# Side-chain preferences at the interface of a minibinder and a Vibrio cofactor biosynthesis protein

The starting design is an 82-residue minibinder that lays two helices against a largely helical surface of its target, a dinitrogenase iron-molybdenum cofactor biosynthesis protein from Vibrio, possibly represented here by one domain. All structures and changes in binding described below come from computation, not from measurement.

Target sequence: MIIAFTTASSTLNGELDPKFGRAPGFLIYDTDQQSIQYLNNDLNSASAQGAGIQAAQDVIAAGVQYLVTGSCGPKATLVLKSAGVKIFNSDSVTLKACLELLNSGKLIEA

Starting design: SLAHQQALTLNIIRILKNGGKSKETIADLLLDMIDYLKMQYRDAQEDYASGKISEEEAKRKLSSLAKLIDSIKENRAKVLAE

This is the structural model for those sequences.
Amino acid sequence: MIIAFTTASSTLNGELDPKFGRAPGFLIYDTDQQSIQYLNNDLNSASAQGAGIQAAQDVIAAGVQYLVTGSCGPKATLVLKSAGVKIFNSDSVTLKACLELLNSGKLIEA
Amino acid sequence: SLAHQQALTLNIIRILKNGGKSKETIADLLLDMIDYLKMQYRDAQEDYASGKISEEEAKRKLSSLAKLIDSIKENRAKVLAE
């Protein structure tokens, strides 16, 4: 499974960033290979909707199947869901904790 | 690359049409993409003016952004004309 977390961290010990489009980047975790890739999400002066749509394109192009974030804007959500990405909301806890909550079915699907 | 970004835009339009979204919803999303790219264009101009990037790098960034903006404007016009 290919899972993306919004975060500033390149490890699972970091914390979840609360906002999808404005997050510093994404930790992309492949559960089959147990590998980590970090995708930078440069912040700029654009609206949250425009930044979120660009982030959604990047996440889709990386082959992500599951997105874990605090919140995701309506247009980014539209693009991600239309592409078949499942979106899960979580509090700002460690990515390791988010992964455990996801695996146990305790995260709310957006 | 410019070609890659154009292909991603066409794919998003296709995904949204297949998902049953209206042309107005798709056009609104494309407008947000255009506005985002216009801000990146302005940021590149500021980066050049402040010395963060070279004249050659600035010319390439600005040209690529302008072409991508124009391409998405054309896609948006086509979506609305359907």

On the binder's first helix, Ile12 meets target Gln57 and Val79, and Ile15 meets target Ser82 and Ala83. Binder Leu16 and the loop residue Lys21 rest against target Leu78. Along the second helix, Asp28 and Asp32 form salt bridges with target Lys75, while binder Leu29 and Met33 cover target Ile53. Further along, binder Tyr36 lies over target Gly50, Ala51 and Gln54. Each mutant is made from, and compared with, the best design so far, called the parent. Mutations are always in the binder.

## 1. Tyrosine in place of Met39

Met39, on the second helix, rests against Ala46 in a target loop. Tyrosine here leaves predicted binding about the same, and the parent is kept. The ring meets the same alanine, so its extra bulk apparently adds little.

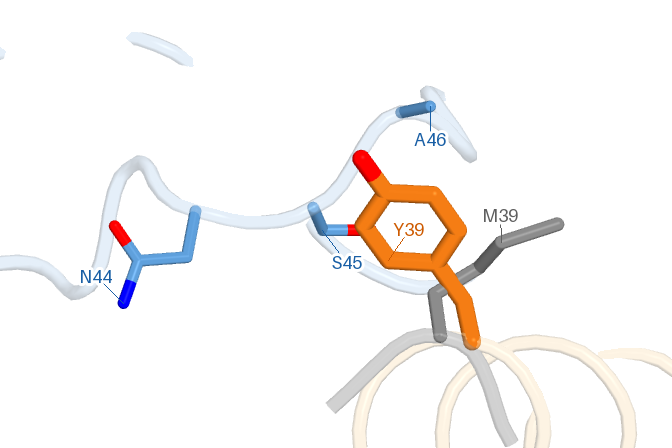
Tyrosine (orange) in place of Met39 (gray), with target Asn44, Ser45 and Ala46 (blue). Here and below, any dashes link polar atoms that lie close in one sampled model; the discussion ignores those that don't recur across predictions.

## 2. Histidine in place of Lys21

Lys21 leans on target Leu78 from the loop between the binding helices. Histidine in its place is predicted to strengthen binding, and this mutant becomes the parent. His21 keeps the leucine contact and adds a hydrogen bond to target Ser82. The benefit need not come from that bond, since a shorter, less flexible side chain may also cost less to hold in place.

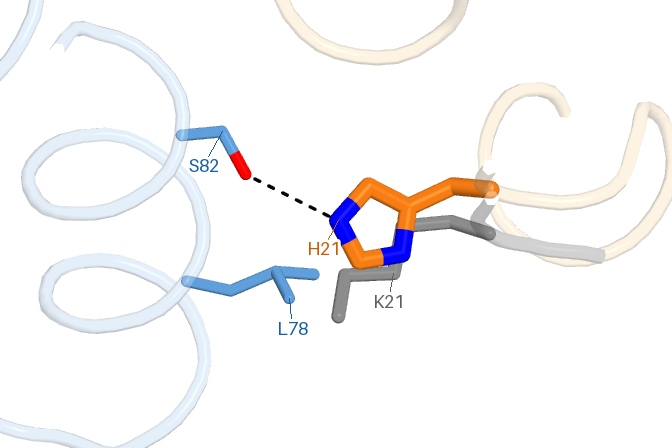
Histidine in place of Lys21, with target Leu78 and Ser82.

## 3. Lysine in place of Thr25

Thr25, on the second helix, only grazes target Leu78. The lysine mutant scores below the parent and is set aside. The model cannot place the lysine with confidence, so the contacts offer no explanation.

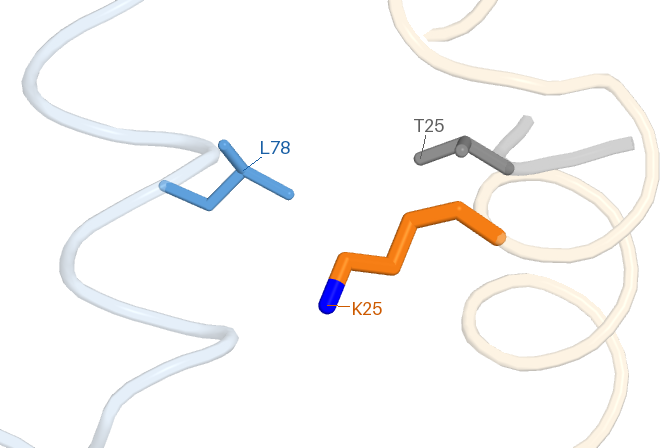
Lysine in place of Thr25, with target Leu78.

## 4. Leucine in place of Ile12

Ile12 sits on the first helix against target Gln57 and Val79. Its isomer leucine is predicted to stabilize the complex greatly and is carried forward. Leu12 has the same partners, but the second helix adjusts. Binder Leu29 trades target Val79 for Lys75, binder Met33 reaches target Gln57, and binder Tyr36 meets target Ser45 while losing a hydrogen bond to target Asn44. Leucine branches further from the backbone and suits helices better, which may let the whole face settle more favorably.

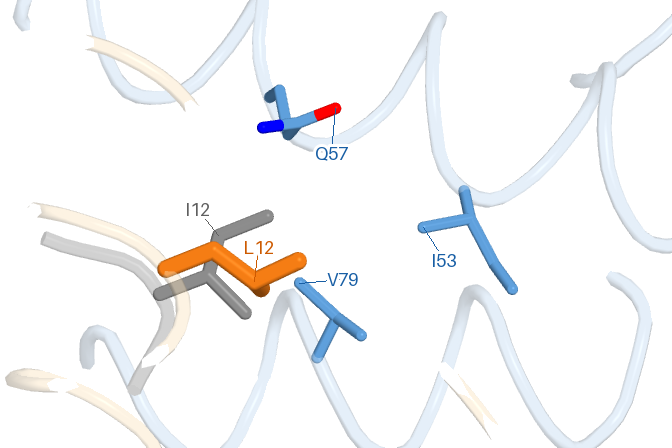
Leucine in place of Ile12, with target Ile53, Gln57 and Val79.

## 5. Glutamate in place of Asp32

In the parent, Asp32 of the second helix touches target Gln49, Ile53 and Lys75 and pairs with the lysine's charge. Lengthening it to glutamate is predicted to weaken binding, so aspartate stays. Glu32 retains the salt bridge and the Gln49 contact but no longer fits against Ile53 or Lys75. The charge pair probably cannot make up for the looser packing.

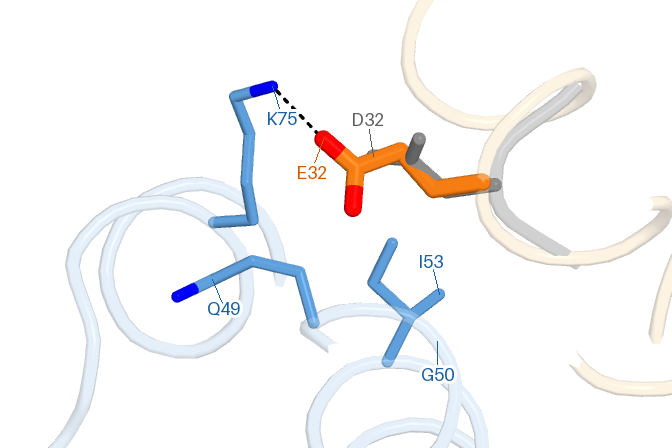
Glutamate in place of Asp32, with target Gln49, Ile53 and Lys75.

## 6. Asparagine in place of Gln5

Gln5, early in the first helix, makes marginal contact with target Gln54. With asparagine, the design is less likely to bind, by the model, and the mutation is dropped. Asn5 has no lasting partner on the target, and binder Met33 loses target Gln57. The amide, now one carbon shorter, may simply lack the reach.

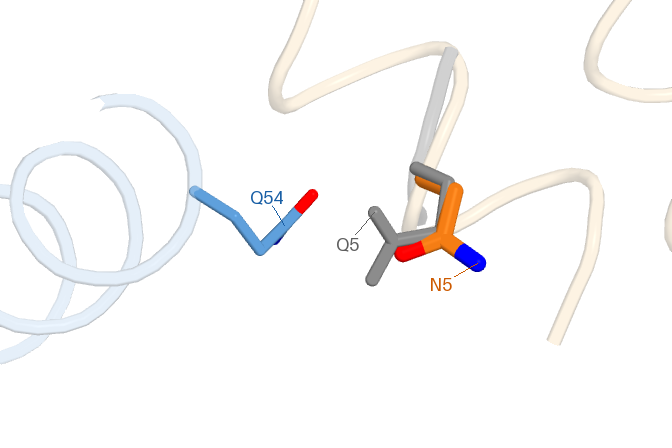
Asparagine in place of Gln5, with target Gln54.

## 7. Isoleucine in place of Leu8

Leu8, on the first helix, hydrogen-bonds through its backbone to target Gln57. Isoleucine is predicted to destabilize the complex and is not adopted. Ile8 keeps the bond and even adds packing against that glutamine, so the contacts do not account for the result. Branching next to the backbone may be unfavorable in this helix.

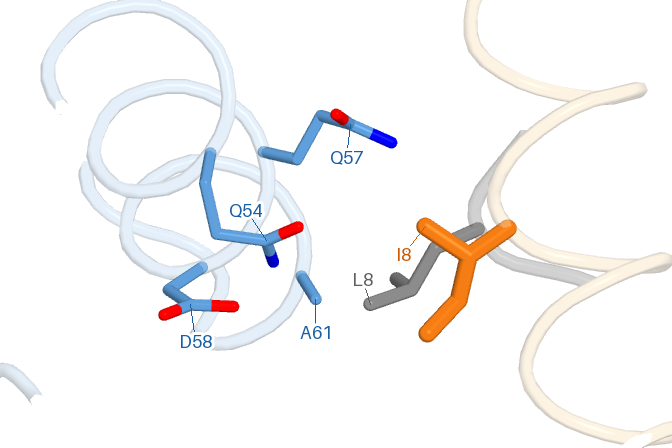
Isoleucine in place of Leu8, with target Gln54, Gln57, Asp58 and Ala61.

## 8. Histidine in place of Leu37

Leu37 lies on the second helix without any consistent contact with the target. The histidine mutant scores far above the parent and replaces it. His37 itself only brushes target Gln54, but its surroundings change. Binder Leu8 now lies against target Gln57 and binder Ile15 against target Ile60. Binder Met33 moves from target Gln57 to Gln54, and binder Tyr36 releases target Ser45. A polar ring may suit the nearby glutamine better than leucine does, although much of the gain appears indirect.

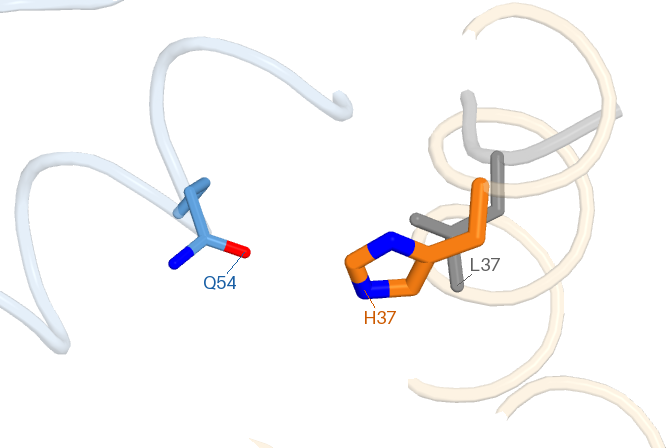
Histidine in place of Leu37, with target Gln54.

## 9. Tyrosine in place of Asp32

Asp32 now touches target Ile53 and maintains its salt bridge with target Lys75. Tyrosine scores level with it, leaving the parent unchanged. The ring spreads over target Gln49, Ile53 and Lys75, while binder Leu29 loses its contact with that lysine. Broader packing plausibly offsets the lost salt bridge. Unlike glutamate, tyrosine stays in touch with Ile53.

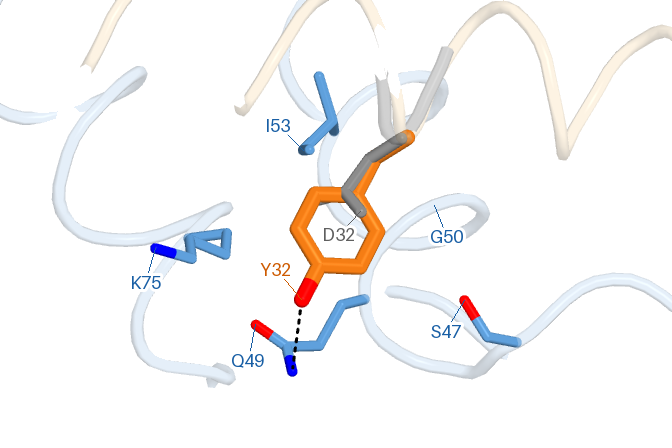
Tyrosine in place of Asp32, with target Gln49, Ile53 and Lys75.

## 10. Asparagine in place of Leu12

Leu12 is seated against target Gln57 and Val79. Asparagine, similar in shape but polar, is predicted to weaken binding, and leucine is retained. Asn12 keeps both partners and adds a hydrogen bond to the glutamine. That bond probably does not repay the cost of taking an amide out of water and setting it beside a valine.

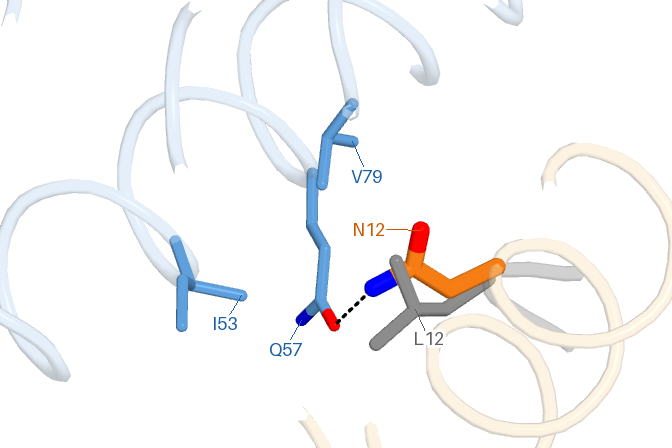
Asparagine in place of Leu12, with target Ile53, Gln57 and Val79.

## 11. Glutamate in place of Leu12

This mutation puts a negative charge where Leu12 meets target Gln57 and Val79. By the model, the mutant is far less likely to bind, and it is discarded. Glu12 only skims target Gln57, Ile60, Val79 and Ser82, and binder Gln5, Leu8 and Ile15 all lose interactions. The first helix seems to loosen as a whole, probably because burying a carboxylate here is costly.

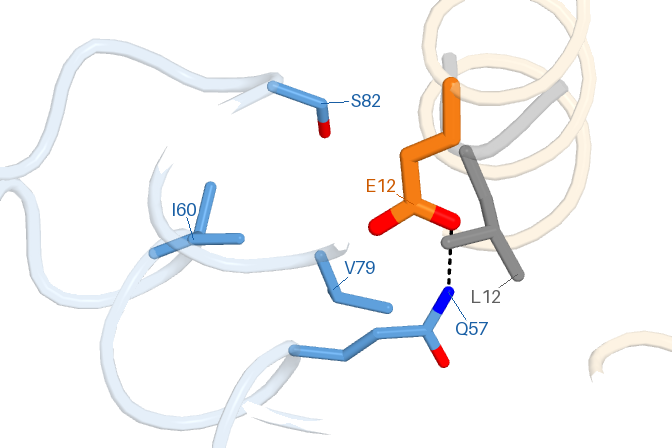
Glutamate in place of Leu12, with the parent laid onto the new pose beside target Gln57, Ile60, Val79 and Ser82.

## 12. Leucine in place of Asp43

Asp43, late in the second helix, hydrogen-bonds to the backbone and side chain of target Ser45. Predicted binding hardly moves with leucine, and the parent stands. Leu43 lies against target Asn44 and Ser45, binder Gln40 gains a hydrogen bond to that serine, and binder Tyr36 and Met39 shift from target Ala46 to nearby residues. The gains and losses appear to cancel.

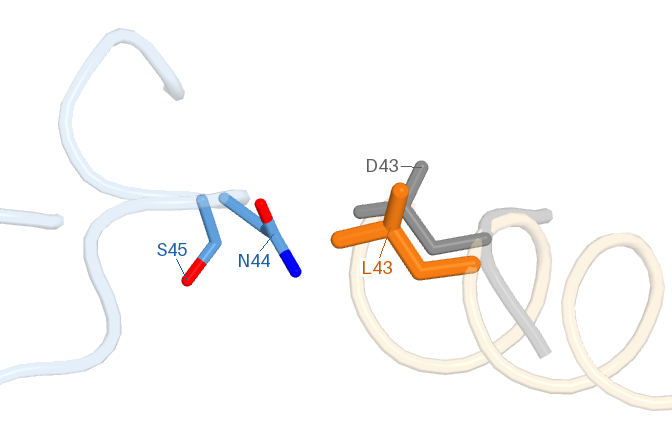
Leucine in place of Asp43, with target Asn44 and Ser45.

## 13. Asparagine in place of Asp43

Asparagine removes the charge from Asp43, the hydrogen-bonding partner of target Ser45, while preserving its shape. The complex is predicted to be about as stable as before, so aspartate remains. Asn43 bonds to the serine and to the backbone of target Asn44, suggesting that this loop has no particular need for a charge.

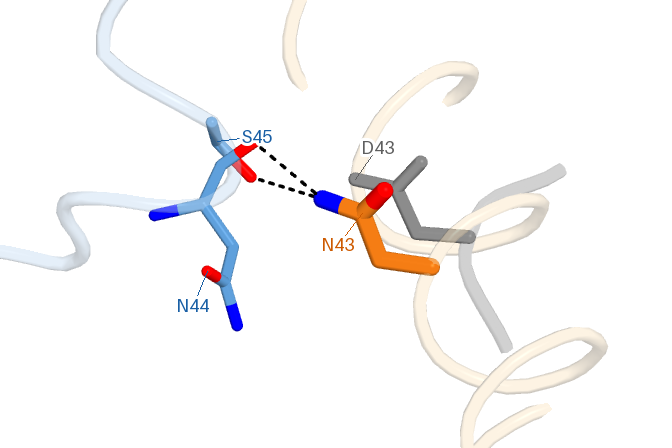
Asparagine in place of Asp43, with target Asn44 and Ser45.

## 14. Methionine in place of His21

From the binder loop, His21 touches target Leu78 and hydrogen-bonds to target Ser82. The methionine mutant scores below the parent and goes no further. Met21 keeps only the leucine contact, and on the first helix Gln5, Leu12 and Ile15 lose interactions, although the second helix gains some. Like lysine, methionine is long and flexible, which may be the shared drawback.

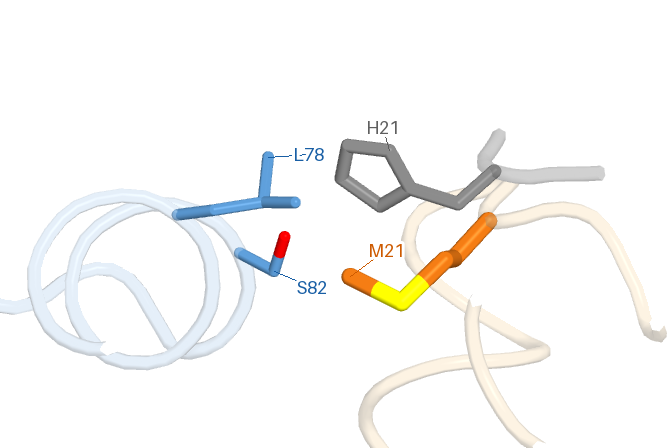
Methionine in place of His21, with target Leu78 and Ser82.

## 15. Asparagine in place of Gly19

Gly19, at the end of the first helix, scarcely reaches target Ser82. Asparagine is predicted neither to strengthen nor to weaken binding appreciably, and glycine is kept. Asn19 rests on the serine and hydrogen-bonds to its backbone. However, binder Ile15 loses target Ile60 and binder Leu16 loses target Val79, which may offset the local gain.

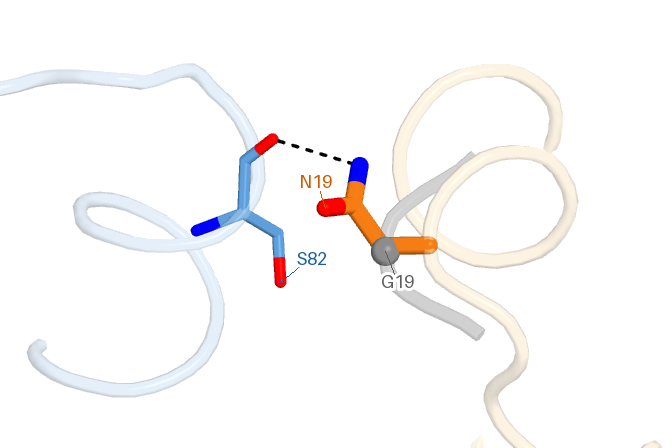
Asparagine in place of Gly19, with target Ser82.

## 16. Isoleucine in place of His21

Here a branched hydrocarbon replaces the ring that engages target Leu78 and Ser82. The mutant is about as likely to bind as the parent, by the model, and histidine stays. Ile21 holds the leucine contact without the hydrogen bond. That bond therefore looks dispensable, and its loss alone is unlikely to explain the methionine result.

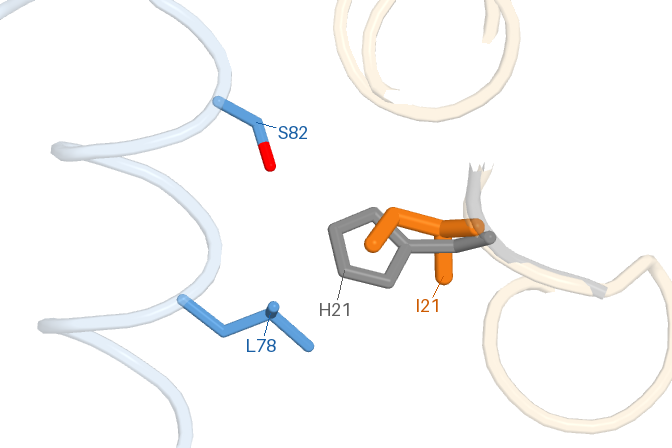
Isoleucine in place of His21, with target Leu78 and Ser82.

## 17. Threonine in place of His21

Threonine offers a smaller polar group where His21 spans target Leu78 and Ser82. It scores on a par with the parent, which is retained. Thr21 makes only glancing contact with either residue, but binder Leu16 now meets target Leu78 and may compensate. Compact or rigid side chains seem acceptable here despite differing chemistry.

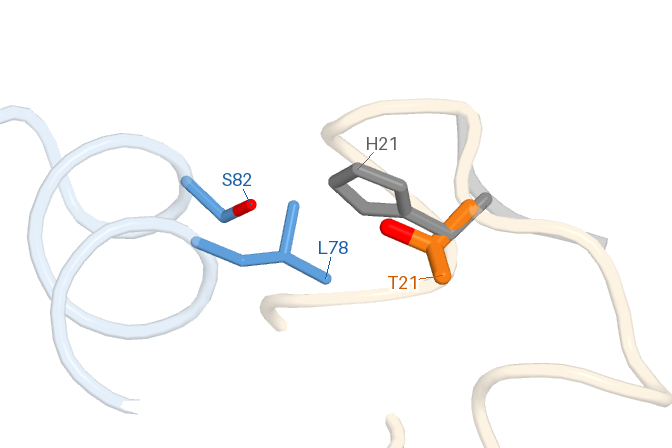
Threonine in place of His21, with target Leu78 and Ser82.

## 18. Glycine in place of Leu29

Leu29 projects from the second helix onto target Ile53 and Lys75. Removing its side chain is predicted to destabilize the complex severely, and the parent is kept. Gly29 hardly reaches Ile53, and other contacts rearrange, with binder Leu12 losing target Gln57. The likely causes are a gap in the hydrophobic center of the interface and glycine's poor support for helices.

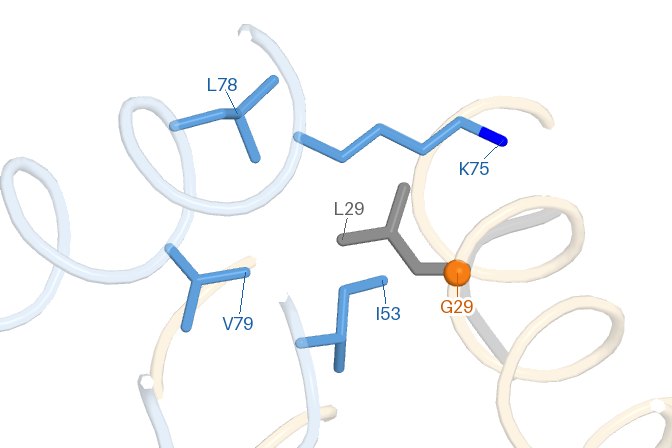
Glycine in place of Leu29, with target Ile53, Lys75, Leu78 and Val79.

## The final design and the target's preferences

The best design of the series has histidine in place of Lys21, leucine in place of Ile12 and histidine in place of Leu37. It scores far above the starting design, and its interface is predicted with confidence.

Final design: SLAHQQALTLNLIRILKNGGHSKETIADLLLDMIDYHKMQYRDAQEDYASGKISEEEAKRKLSSLAKLIDSIKENRAKVLAE

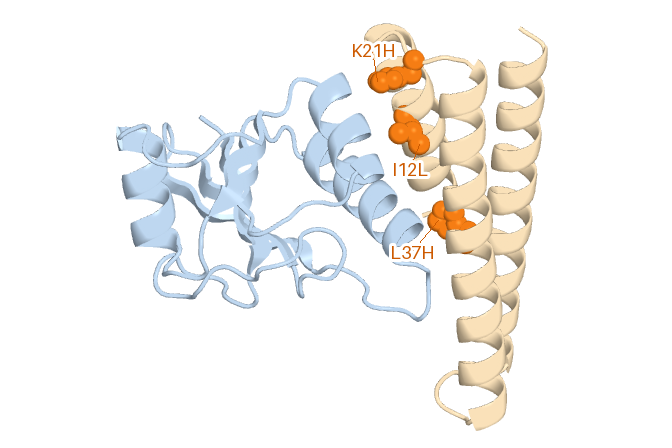
The whole final complex, with the target in pale blue, the binder in pale orange and the side chains that differ from the start as orange spheres.

The predictions favor a hydrophobic center in which binder Leu12, Leu16, Leu29 and Met33 cover target Ile53 and Val79, with binder Ile15 extending to target Ile60, Ser82 and Ala83. Leucine is preferred at binder position 12 over isoleucine, asparagine and especially glutamate, and position 29 fares far worse without its side chain. Beside this center, binder Asp28 and Asp32 pair with target Lys75. Position 32 also accepts tyrosine, but disfavors glutamate.

Near target Gln54 and Gln57, the model prefers a binder with glutamine over asparagine at position 5, leucine over isoleucine at 8 and, by a large margin, histidine over leucine at 37. Binder Tyr36, Met39, Gln40 and Asp43 engage the target loop from Asp42 to Ala46, where positions 39 and 43 tolerate the alternatives tried. Near target Leu78, the predictions favor histidine, isoleucine or threonine at binder position 21 and argue against long, flexible side chains, namely lysine or methionine at 21 and lysine at 25.